The surface this binder covers on Protein AbiQ is largely helical, bordered by a stretch of strand and several loops. It mixes aromatic and aliphatic side chains with charged ones, many of them lysines. The binder is a helical minibinder of 69 residues.

Target sequence: MNKFVFLSKEFYARHKEQQHTEIEQKQDRPYIQVCVEIDGVQYAIPMRSHIKHKFVLWTDKKNGCGLDFSKAVVIESSKDIDDTKTPYILDNEFASLIGKEYIIETKLRKYIKKYKEAKKDLSLDRNRNLCNFSTLQYFEDYI

Starting binder sequence: GYEDMTPEEARAELRRLYERLLEKHGDVLPKSLEAFARGEGPLPEQYRERAAELSDLERELGLDEDWDN

Every structure and outcome here is computed, so each verdict reflects how a modelled interface is judged and none comes from an experiment. A script chooses the mutations, always in the binder, and each round is compared with the baseline, the best design up to that point. The first baseline is the starting design, which the prediction cannot place on the target with confidence.

Round 1. What does L22K/G62R, in the binder's first and third helices, do to the starting design?

Result: Predicted affinity increases, and this variant becomes the baseline. The binder now has a defined position on the target, yet neither K22 nor R62 makes a lasting contact with it. Any benefit is presumably indirect, perhaps because arginine suits a helix better than glycine does, but the two mutations cannot be judged separately.

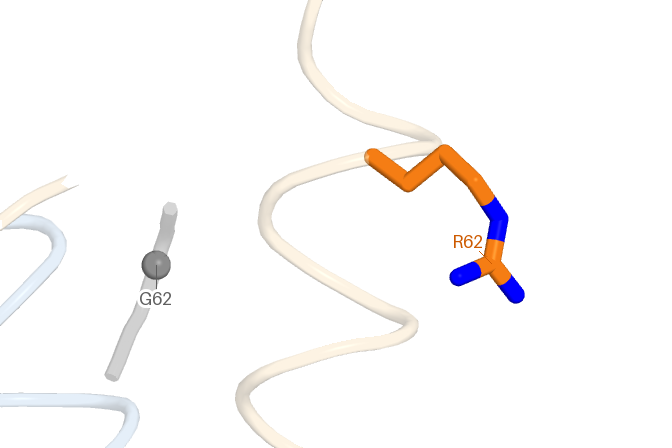
G62R is shown with the old binder laid onto the new pose and no target residue near enough to draw; in the close-ups, old side chains are gray, new ones orange and target residues blue. In every panel, a dashed line is a polar contact in that particular model; the text counts only contacts that most of the models share.

Round 2. How does the design fare with V28E, in the loop after the binder's first helix?

Result: It is predicted to bind far more weakly, and the baseline stays. Binder V28 rests against target T106, R109 and K110, whereas the glutamate variant has no reliable placement. The positive neighbours might seem to invite an acid, but the valine probably lies along the nonpolar parts of these side chains, where a carboxylate is a poor substitute.

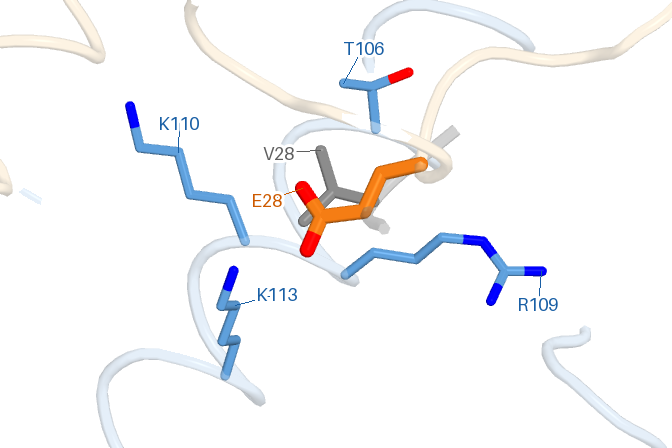
V28E is shown with target T106, R109, K110 and K113.

Round 3. What follows from L29F/D56N, in the same loop and the third helix?

Result: The variant comes out far behind in the prediction and is dropped. Binder L29 only grazes target T106 and R109, and binder D56 grazes target I103. After the change, the complex is no longer modelled with confidence. A bulkier ring might disturb the loop, but such light contacts do not explain the loss or show which mutation causes it.

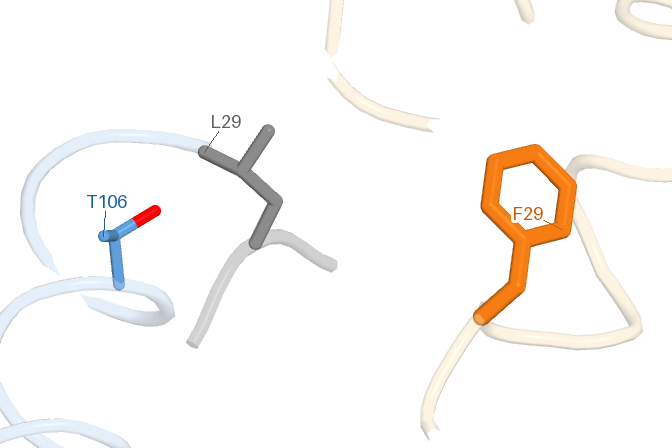
L29F is shown near target T106, with the variant laid onto the earlier design's pose.

Round 4. What is the effect of F36Y, which adds a hydroxyl to a ring in the binder's second helix?

Result: Predicted affinity decreases sharply, so F36 stays. The phenylalanine has no consistent contact with the target, yet the tyrosine variant loses its defined placement. The contacts offer no explanation.

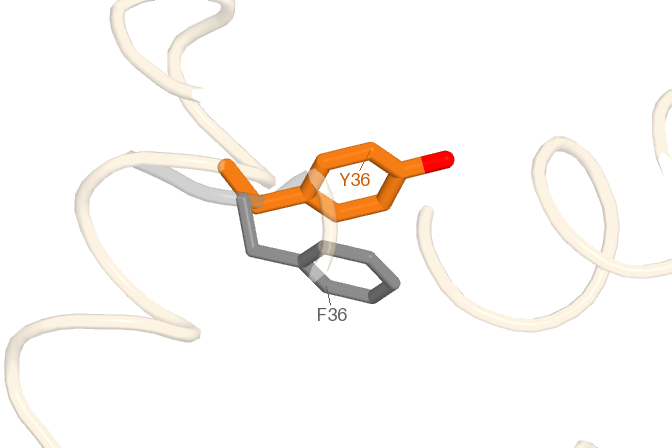
F36Y is shown with the variant laid onto the earlier design's pose and no target residue near enough to draw.

Round 5. How does P30E, in the loop leading into the second helix, compare with the baseline?

Result: This design is predicted to bind much more weakly and is set aside. Binder P30 sits against target Y102 and E105, and with glutamate there the binding position becomes uncertain. Proline stiffens a loop and offers a compact nonpolar face to an aromatic ring. Glutamate likely gives up both, while bringing negative charge toward E105.

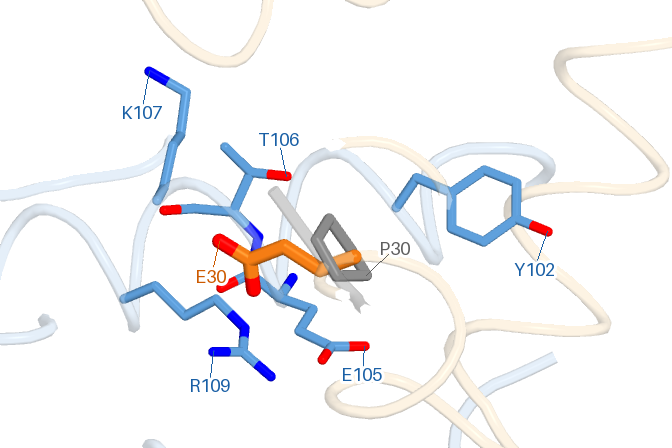
P30E is shown with target Y102, E105, T106, K107 and R109, the variant laid onto the earlier design's pose.

Round 6. What happens with R50K/E53R/E58L, all in the third helix?

Result: Predicted affinity decreases greatly, and none of the three is kept. Binder R50 forms a salt bridge with target E101 and leans on Y102. Binder E53 lies along target G99 through Y102 and hydrogen bonds to the backbone of E101 and Y102, while binder E58 has no regular partner on the target. The variant cannot be placed reliably. Disruption at 50 or 53 is a plausible cause, though this round cannot apportion it.

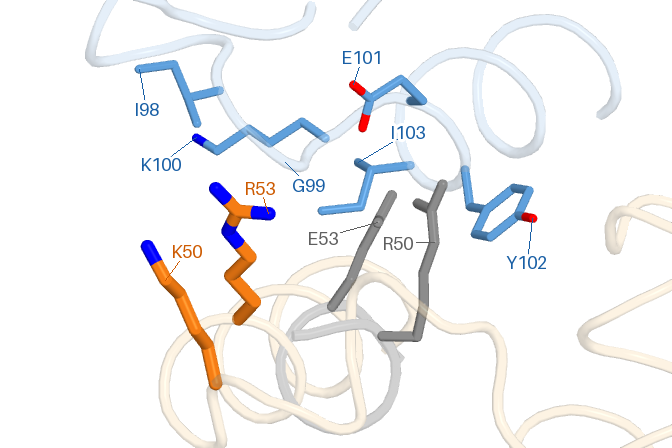
E53R and R50K are shown with target I98, G99, K100, E101, Y102 and I103.

Round 7. What does S32E do in the second helix?

Result: The variant is predicted to bind more tightly and becomes the baseline. Binder S32 only brushes target Y102, but E32 both lies against that tyrosine and hydrogen bonds to it. The longer side chain appears to supply the reach that serine lacks, and a carboxylate is a good acceptor for a tyrosine hydroxyl.

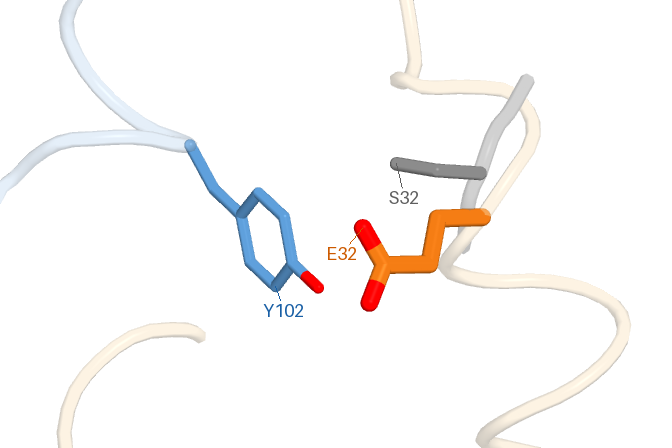
S32E is shown with target Y102.

Round 8. How does E49I, in the third helix, affect the design?

Result: It falls far behind in the prediction, and the baseline is unchanged. Binder E49 makes no persistent contact with the target, but the isoleucine variant has no dependable placement. No lost contact at this position accounts for that.

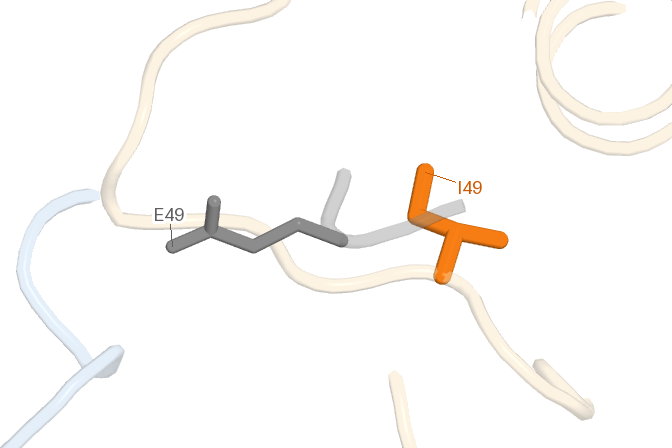
E49I is shown with the variant laid onto the earlier design's pose and no target residue near enough to draw.

Round 9. What comes of F36Y/P44A, in the second and third helices?

Result: Predicted affinity is about the same, so the baseline stays. Binder residue 36 skims target Y102 as either phenylalanine or tyrosine, and residue 44 stays clear of the target as either proline or alanine. The steep loss of round 4 does not recur. Since both E32 and A44 are new since then, the reason is unresolved, but tyrosine at 36 is not always harmful.

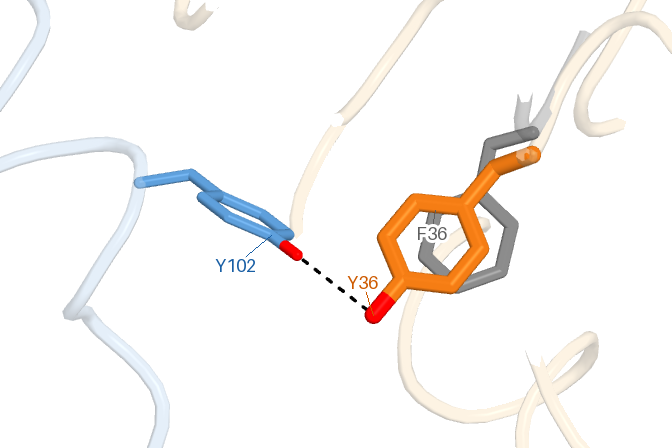
F36Y is shown with target Y102.

Round 10. What does E53R do on its own?

Result: The design is predicted to bind far more weakly, and E53 is retained. This glutamate lies against target G99, K100 and Y102 and hydrogen bonds to the backbone of E101 and Y102. With arginine, confidence in the placement is lost. A carboxylate can accept hydrogen bonds from backbone NH groups, which the larger, positive arginine side chain cannot do. This mutation alone could therefore have been enough for the loss in round 6.

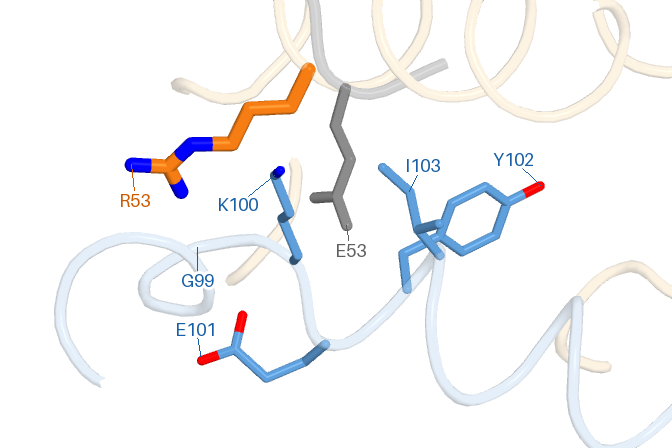
E53R is shown with target G99, K100, E101, Y102 and I103.

Round 11. How does the binder respond to F36V/D56A/L63K, spread over the second and third helices?

Result: It comes out ahead in the prediction, and all three mutations enter the baseline. Binder V36 still skims target Y102, A56 still skims I103, and residue 63 remains out of steady contact. Elsewhere, binder V28 loses its packing against target T106, E53 loses its packing against G99 and K100, and K31 comes near the like-charged R109. These shifts do not explain a gain. Alanine may stabilize the helix better than aspartate, but no mutation can be credited individually.

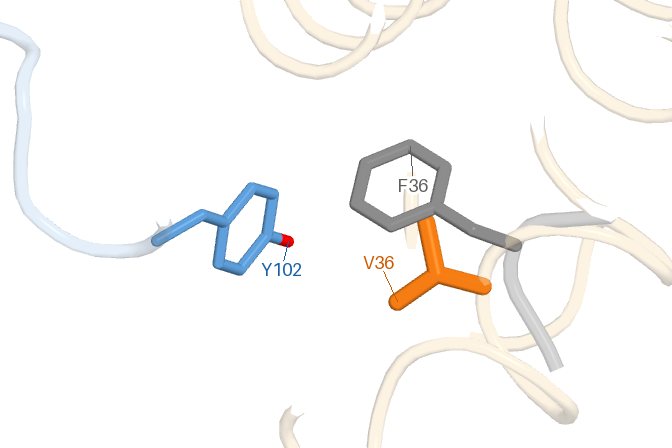
F36V is shown with target Y102.

Round 12. What is the outcome of P30Y/R50K, in the loop and the third helix?

Result: Predicted affinity decreases steeply, and the pair is discarded. Binder Y30 meets target Y102 and E105 just as proline does, while K50 gives up the light touch of R50 on Y102. Binder E32 loses its hydrogen bond and packing with Y102 and ends up near the like-charged target E105, although K31 is no longer close to R109. The bulky tyrosine may displace E32, which would fit round 5 in suggesting that proline's shape matters here, but R50K could contribute too.

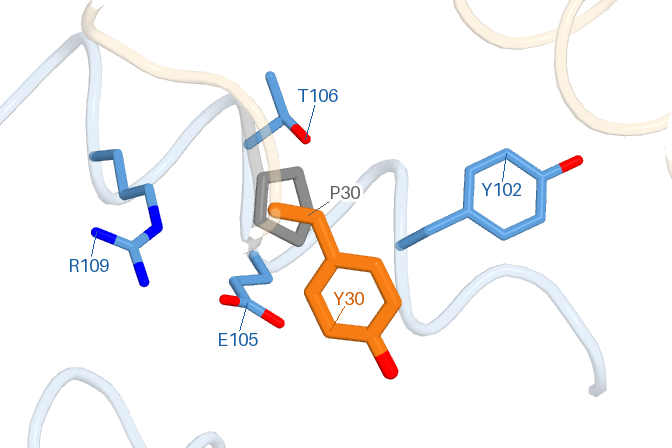
P30Y is shown with target Y102, E105, T106 and R109.

Round 13. What does E53W/E60K bring to the third helix?

Result: The variant is predicted to bind much more weakly and is not kept. In the baseline, binder E53 rests on target Y102, close to the like-charged E101. Binder E60 lies against target L57, I103 and K107 and forms a salt bridge with K107. The variant has no trustworthy placement. Lysine at 60 would turn that attraction into repulsion, and tryptophan, like arginine, may be too large at 53. Either could be responsible.

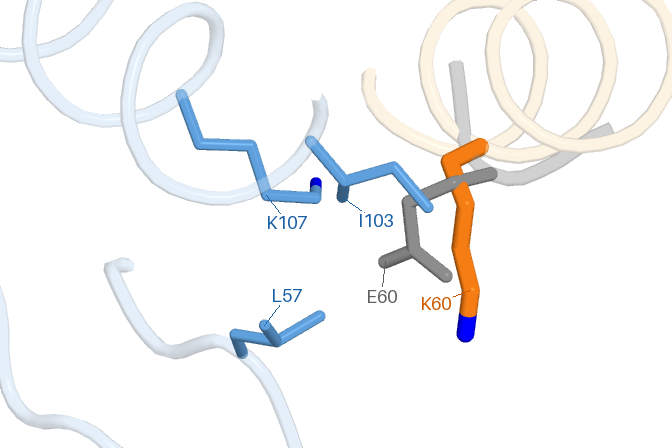
E60K is shown with target L57, I103 and K107.

Round 14. How does E49I fare on the present baseline?

Result: Predicted affinity increases, and I49 is carried forward. Neither glutamate nor isoleucine at this position holds a contact with the target, so the contacts do not explain the gain. The same mutation fell far behind in round 8, before F36V/D56A/L63K was in place, so its computed effect appears to depend on the rest of the binder.

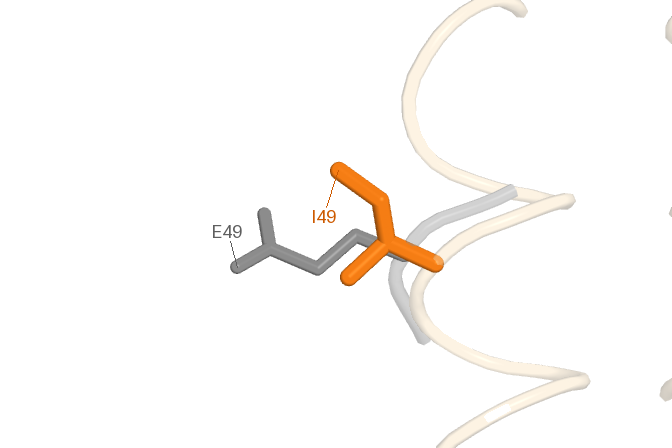
E49I is shown with no target residue near enough to draw.

Round 15. What happens with A56G/L57T/D68N, all in the third helix?

Result: The design comes out well behind in the prediction, leaving the baseline as it is. Binder L57 nestles against target Y102, I103 and T106, while A56 only brushes I103, and D68 brushes K110 and K114. The variant cannot be positioned with confidence. Threonine offers less nonpolar surface than leucine and glycine tends to loosen a helix, so both are plausible but unseparated causes.

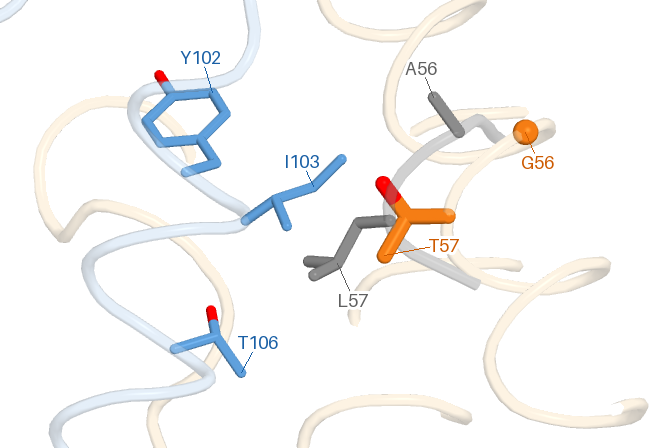
L57T and A56G are shown with target Y102, I103 and T106, the variant laid onto the earlier design's pose.

Round 16. What is the effect of K31N/L57F/D68F, in the second and third helices?

Result: Predicted affinity decreases greatly, and the baseline stands. Binder N31 loses the faint contacts of K31 with target D39, E105 and R109. Binder F57 keeps the leucine's partners, Y102, I103 and T106, and F68 settles against target K110, K113, K114 and E117. Elsewhere, binder V28 regains target T106 and E60 gains a backbone hydrogen bond to K107, but W67 loses its packing against K114. The ring at 57 may fit less well, or F68 may compete with W67. Whatever the cause, added contacts do not guarantee a better prediction.

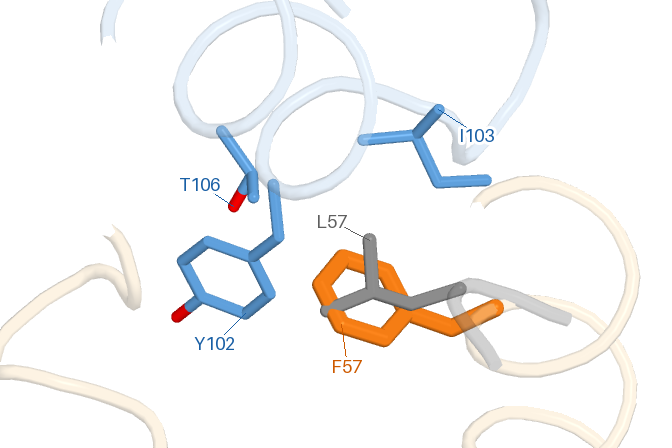
L57F is shown with target Y102, I103 and T106.

The best design overall is the baseline from round 14, carrying L22K/S32E/F36V/E49I/D56A/G62R/L63K. It comes out far ahead of the starting design in the prediction, and its interface is modelled with confidence.

Final binder sequence: GYEDMTPEEARAELRRLYERLKEKHGDVLPKELEAVARGEGPLPEQYRIRAAELSALERELRKDEDWDN

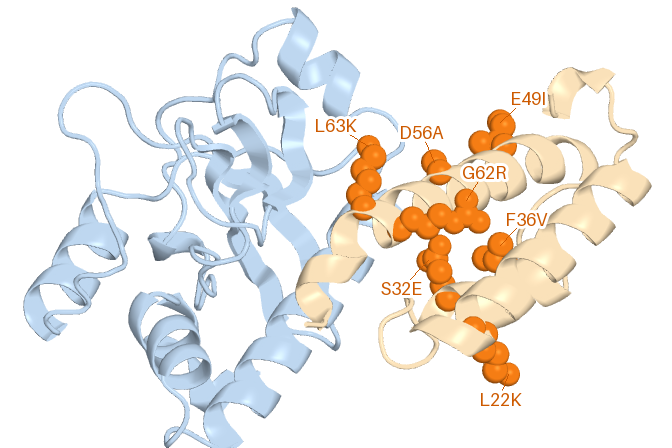
The whole final complex is shown with the target in pale blue, the binder in pale orange and the side chains that differ from the start as orange spheres.

The predictions favor a binder that surrounds target Y102. Binder P30, L33, L54 and L57 provide nonpolar surface there, E53 lies alongside, and E32 adds a hydrogen bond. Further along the target's helix, binder L57 also covers I103 and T106, L61 meets T106, and V28 rests on R109 and K110. Single mutations support valine over glutamate at 28, proline over glutamate at 30, glutamate over serine at 32 and glutamate over arginine at 53. The case for a medium-sized aliphatic side chain at 57 rests on combined mutations.

For the target's lysines, the modelled interface uses acids: binder E60 and D64 pair with K107, and D27 with K113. The large aromatic W67 lies among target K54, F55, V56, F69, K107, K110, Y111 and K114, and both it and binder D66 make hydrogen bonds with K54 that involve backbone atoms. Of these binder positions only 60 is mutated, and never alone, so their importance is inferred mainly from the structure.

The predictions disfavor an acid at binder position 28 or 30 and arginine at 53. With less certainty, they also disfavor bulky rings at 30, 53 and 57, threonine at 57 and a positive charge at 60. Positions with little or no target contact, such as 36 and 49, can still move the prediction and are best judged afresh in each new baseline.